# Minibinder replacements against an archaeal SprT-like domain-containing protein

Target, an SprT-like domain-containing protein from Archaea: MRDQQWLIDRLDHMWMLLFPDIERKNTVVIRWKGKWKNKFGHIKMLKNKDTEIVVNALLAHEEVPEGMIDATIAHELVHYMHGFQSPHPRLYKHPHAGGIVTRELKRRGFGHVLVVEREFLKNDWYKLHRELTGQKPRSFLQKFFG

Starting minibinder: MVLLELKITDKELRKDIKEILKILVLWFGVEKAEFDENGNFKAELADEEDKKDFEKKYKRGVKYFEEKEEERKRRKQ

Structure prediction before any mutation:
Amino acid sequence: MRDQQWLIDRLDHMWMLLFPDIERKNTVVIRWKGKWKNKFGHIKMLKNKDTEIVVNALLAHEEVPEGMIDATIAHELVHYMHGFQSPHPRLYKHPHAGGIVTRELKRRGFGHVLVVEREFLKNDWYKLHRELTGQKPRSFLQKFFG
Amino acid sequence: MVLLELKITDKELRKDIKEILKILVLWFGVEKAEFDENGNFKAELADEEDKKDFEKKYKRGVKYFEEKEEERKRRKQ
């Protein structure tokens, strides 16, 4: 079950296994939040100077490949390394300019998780989002007045 | 393609080791991976560079969980 503790553990394990060179310079917390259609996560420095990583809560659903969660966490850890919403020195004015996150993940040899993300987005995500959020079909009454 | 085999003998860390391997399989894009009848891990990797990197990360993961288990045992003494 992809509960809060699962997400905490996954961050710690990914950090240790895949990103051991990124120093954890403050408290970093992670949680499930949101039902966004076009956003899988974000990173934000809180008022207490902790960094918070948020993963779209719909990604906790069992039909979502775990690789989507991993891709999201990895994306936010690269932001953290680049100093966005983190105590690390800020290396870029714009966190997504020039594909800097994608380039960093590919440099590390992690391009396969990006393929998982792309394929899921292309083939499955928007249908799943509609099913989980209860998106209604077009006006039903207009169709049946015949 | 190159073959990777990892002998898994630590019963206390078996669940943690499976978590390590799940994460690494996804990140390296391993298409053929399995546990044999003795519980040992077998996988096909793209080349020797990938195999060496996988093994390095695996060993780091095992050491991480070994240290946590030793710390837990000390607190109970």

All structures and outcomes here were computed, and none was checked by experiment.

## Trial 1: G61E

G61E, in the binder's second helix, greatly reduced predicted binding. Glycine had lain in slight contact with target M16 and L17, whereas the variant had no reliable placement. A long, charged side chain probably fitted poorly so near these hydrophobic residues. The starting design remained the template, meaning the best design so far.

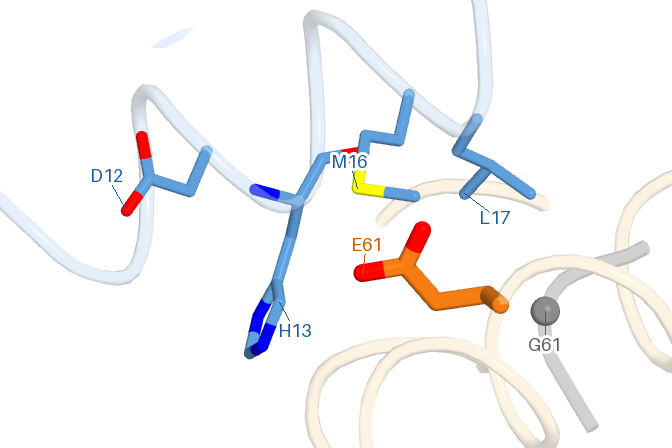
G61E beside target D12, H13, M16 and L17, with the old side chain gray, the new one orange and target residues blue. Only one of the repeated predictions is pictured each time, with dashes for its possible hydrogen bonds; only those that persist from model to model count as bonds in the text.

## Trial 2: K57L

With K57L in helix 2, the modelled interaction got weaker. Lysine had rested against target L18, while leucine met L17 instead. Several other nonpolar contacts appeared, but two salt bridges vanished: binder E19 to target R10, and binder K22 to target E66. The added packing may not have compensated for this rearrangement. K57 was retained.

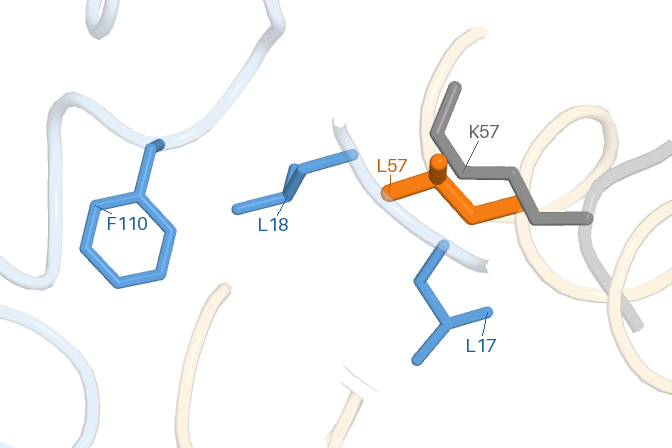
K57L with target L17, L18 and F110.

## Trial 3: R60L

The helix 2 replacement R60L was predicted to bind worse. Arginine had contacted target M16 and P20 and hydrogen-bonded to the M16 backbone. Leucine only grazed M16. It is shorter and has no side-chain hydrogen-bond donor, which probably explains the loss. The template stood.

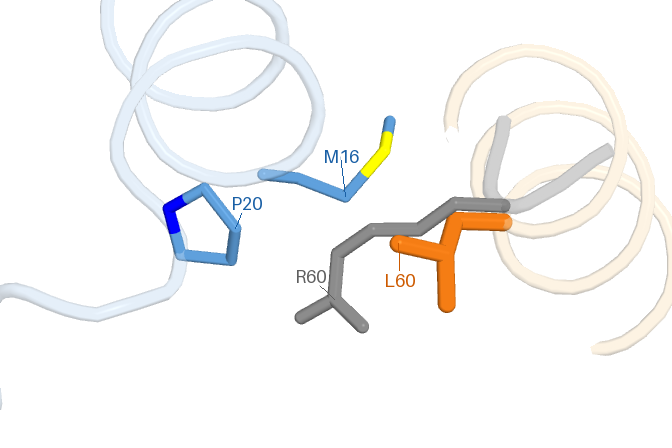
R60L near target M16 and P20.

## Trial 4: K22N and L26I

Together, K22N and L26I in helix 1 improved predicted binding. K22 had formed a salt bridge with target E66 but also lay close to the positively charged target R10. Neutral asparagine hydrogen-bonded to E66 without that repulsion. L26 had only brushed the target around E66, whereas isoleucine settled against that residue.

Charge relief, closer packing or both could have helped, since neither replacement was tried alone. This variant became the template.

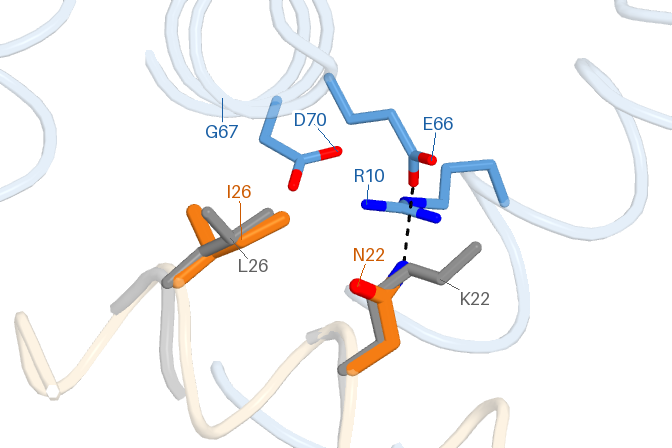
K22N and L26I with target R10, E66, G67 and D70.

## Trial 5: F65D

Predicted affinity was far lower with F65D in helix 2. The phenylalanine ring had leaned on target H13. In the variant the binder shifted, and aspartate formed a salt bridge with target K143. Meanwhile binder W27, in helix 1, lost target M14, D70 and A74. The ring probably helped hold the binder in position, and a new charge pair was no substitute. F65 was kept.

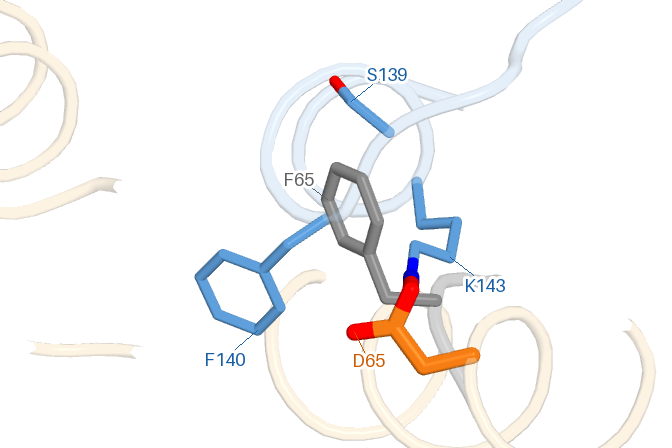
F65D with target S139, F140 and K143, the old binder superimposed on the new pose.

## Trial 6: K15G

K15G in helix 1 left predicted binding essentially unchanged. Neither lysine nor glycine made lasting contact with the target, so this side chain appeared to contribute little. The replacement was not carried forward.

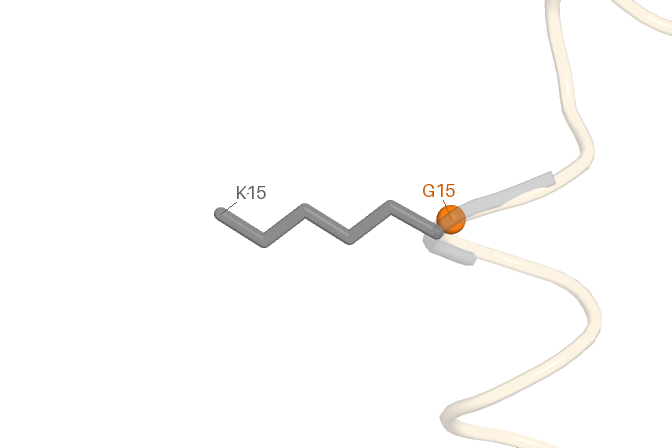
K15G, with no target residue near enough to draw.

## Trial 7: G29A and F65D

Combining G29A, in a binder loop, with F65D made the modelled interaction much weaker. Alanine made fuller contact with target H112 than glycine had. However, D65 found no steady partner in place of target H13, the binder shifted, and its W27 lost target F19. F65D alone had already caused a large drop, so the effect of alanine remained unknown. Neither replacement was kept.

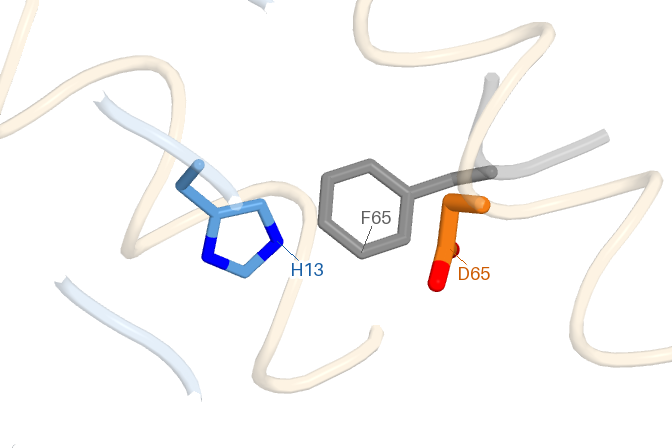
F65D and target H13.

## Trial 8: I26H

The variant carrying I26H in helix 1 was predicted to bind far worse. Isoleucine had fitted against target E66, but histidine only skimmed R10, E66, D70 and H112. Binder R60 also lost its hydrogen bond to the target's M16 backbone. A flat, polar ring may have filled this spot less well than a branched aliphatic group. I26 stayed.

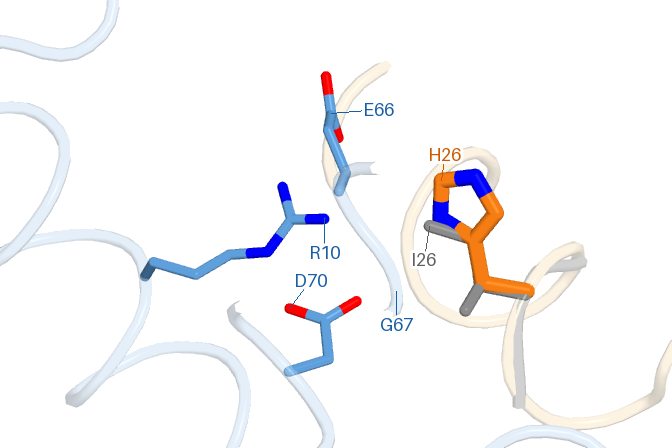
I26H among target R10, E66, G67 and D70.

## Trial 9: I26F and K57E

Predicted binding fell sharply when I26F was paired with K57E. The original side chains had contacted target E66 and L18 respectively, and the variant could not be positioned with confidence. Phenylalanine may have been too bulky, or the charge reversal at 57 unfavorable, but the two effects could not be separated. The template was unchanged.

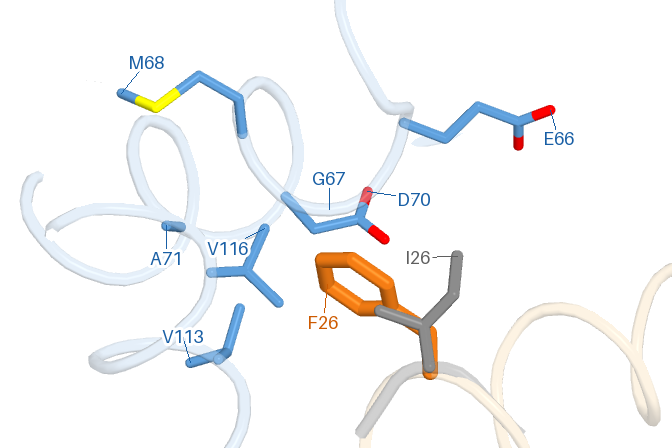
I26F, superimposed on the earlier design's pose, with target E66, G67, M68, D70, A71, V113 and V116.

## Trial 10: N22Y

N22Y in helix 1 lowered predicted affinity. Asparagine's hydrogen bond to target E66 gave way to tyrosine lying against that residue, and binder R60 again lost its bond to the target's M16 backbone. A compact polar group may suit this charged patch better than a large ring. N22 was retained.

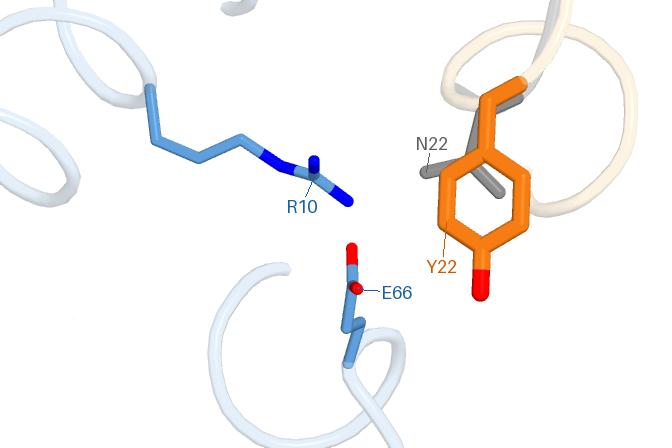
N22Y beside target R10 and E66.

## Trial 11: G29Y and F65D

With the loop replacement G29Y added to F65D, predicted binding was greatly reduced. G29 had been in marginal contact with target H112, and F65 had met H13, but no dependable arrangement emerged for the variant. Tyrosine may have crowded the target, although F65D could account for a large loss by itself. Both were discarded.

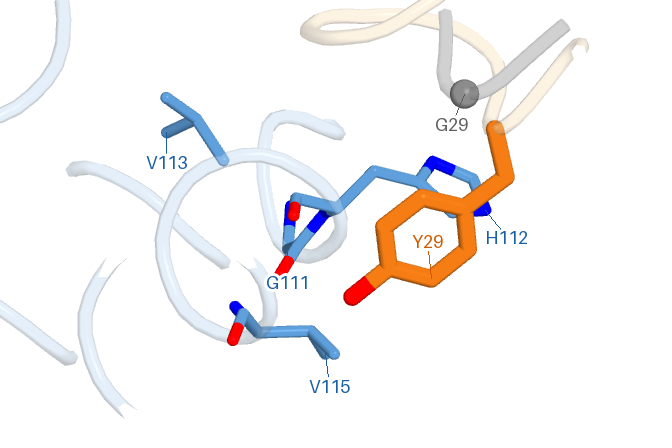
G29Y, overlaid on the earlier design's pose, with target G111, H112, V113 and V115.

## Trial 12: R60I and Y64H

The modelled interaction weakened with R60I and Y64H, both in helix 2. Arginine had hydrogen-bonded to the backbone of target M16 and L17 and reached P20, while isoleucine made only glancing contact with M16. Histidine preserved tyrosine's contact with M16. The resemblance to R60L suggested that losing arginine mattered, though Y64H may have contributed. The template stood.

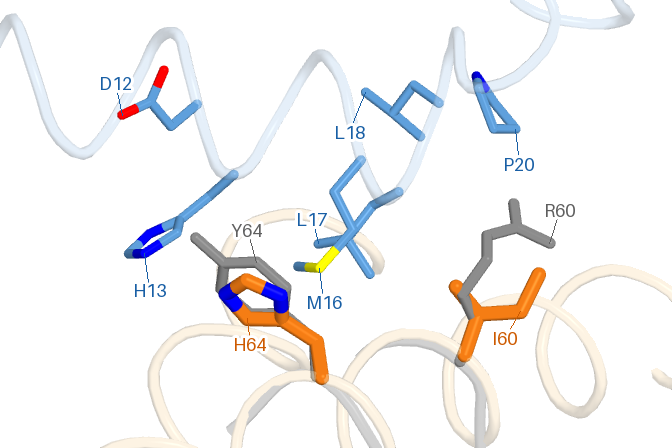
R60I and Y64H with target D12, H13, M16, L17, L18 and P20.

## Trial 13: D16P

D16P in helix 1 raised predicted affinity. Neither aspartate nor proline had a steady target contact, so the effect was probably indirect. Binder I20 gained contact with target H13, binder W27 gained target L17, and binder K57 hydrogen-bonded to the target's R108 backbone. In exchange, binder E19 lost its salt bridge to R10, N22 its hydrogen bond to E66, and I23 its contact with L17.

Proline restricts the backbone and may have adjusted how the helix sat, but the contacts did not establish a cause. This variant became the template.

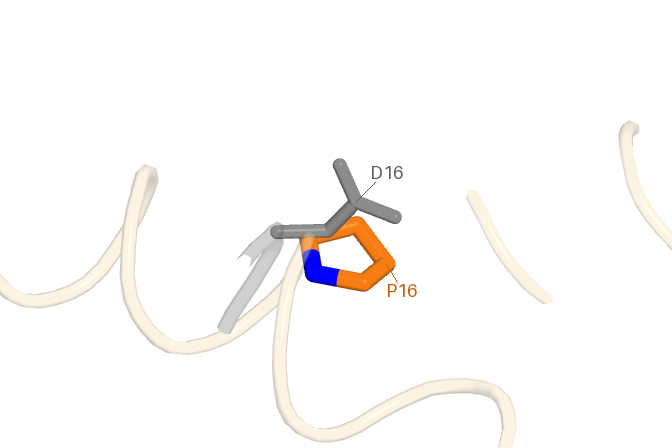
D16P, with no target residue close enough to show.

## Trial 14: F28M and G61S

F28M in helix 1 and G61S in helix 2 together reduced predicted binding. Methionine, like phenylalanine, only brushed target H112. Serine added a hydrogen bond to target H13, where glycine had lightly touched M16 and L17, and binder K57 gained contact with L17. These gains did not explain the decline, and the pair was not kept.

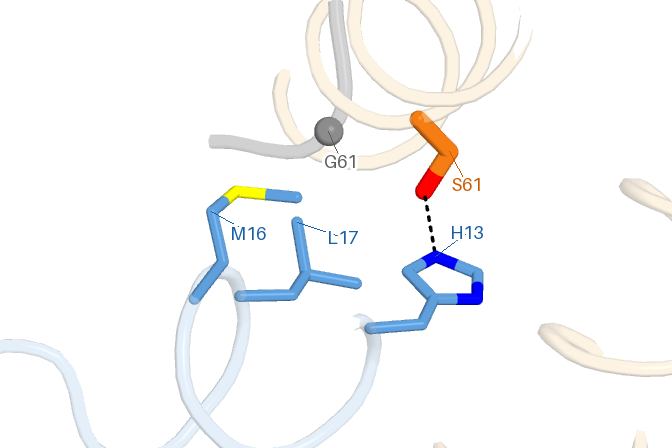
G61S near target H13, M16 and L17.

## Trial 15: F28M

F28M alone was also predicted to bind worse. Methionine grazed target F110 as well as H112, but the contact changes that had accompanied D16P were reversed. Phenylalanine may therefore have supported the binder's arrangement despite little direct contact. This result could account for the previous loss without implicating G61S. F28 stayed.

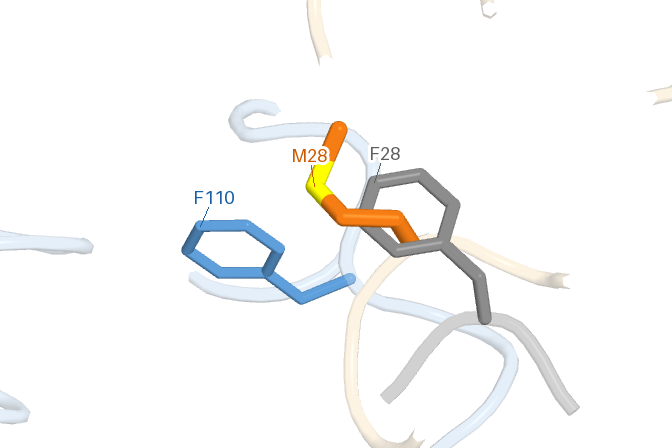
F28M beside target F110.

## Trial 16: E19D and Y64I

Predicted affinity was much lower with E19D in helix 1 and Y64I in helix 2. Both acidic residues made only slight contact with target H13, and isoleucine met M16 as tyrosine had. Elsewhere, the three contacts gained with D16P disappeared while others formed, including binder K57 against target L18. The local contacts did not explain so large a drop, and neither replacement could be singled out. The template was retained.

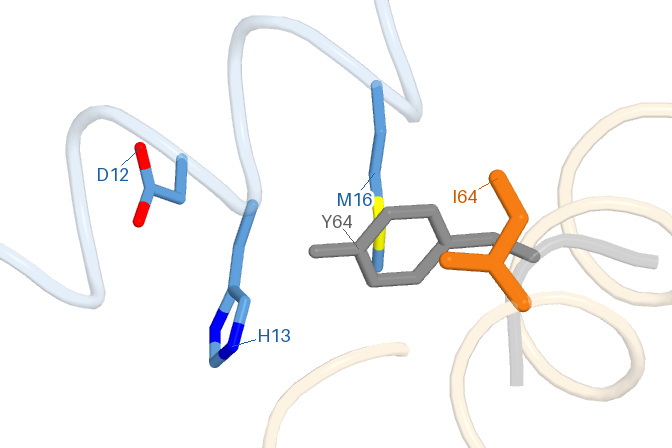
Y64I with target D12, H13 and M16.

## The final design

The best design carried D16P, K22N and L26I. It was predicted to bind better than the starting design, with a confidently modelled interface.

Final sequence: MVLLELKITDKELRKPIKEILNILVIWFGVEKAEFDENGNFKAELADEEDKKDFEKKYKRGVKYFEEKEEERKRRKQ

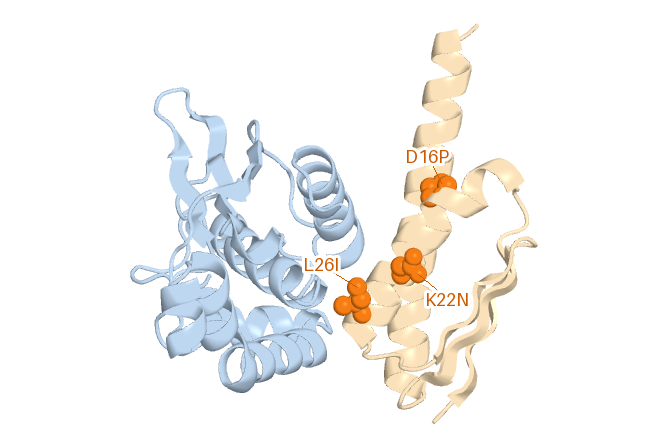
The final complex, with the target pale blue, the binder pale orange and the side chains that differ from the start as orange spheres.

## What this target wants from a binder

The predictions favor two helices presenting hydrophobic side chains to a mostly helical target surface. On helix 1, W27 contacted target M14, L17, L18, F110 and V113 and hydrogen-bonded to D70. Binder I20 met target H13 and L17, and binder I23 met R10 and H13. These three were never replaced, so their importance is inferred from contacts alone.

On helix 2, the predictions favor long, basic side chains able to reach the target backbone: K57 at R108, and R60 at L17. Leucine lowered predicted affinity at either position. Aromatic F65 against target H13 appeared important, while the case for aromatic Y64 against M16 rested on paired replacements.

Near target R10 and E66, the favored combination was small, neutral N22 with branched I26. P16 and F28 were also preferred, probably for indirect reasons. The predictions argue most strongly against glutamate at binder position 61, aspartate at 65 and histidine at 26, and also against tyrosine at 22 and methionine at 28.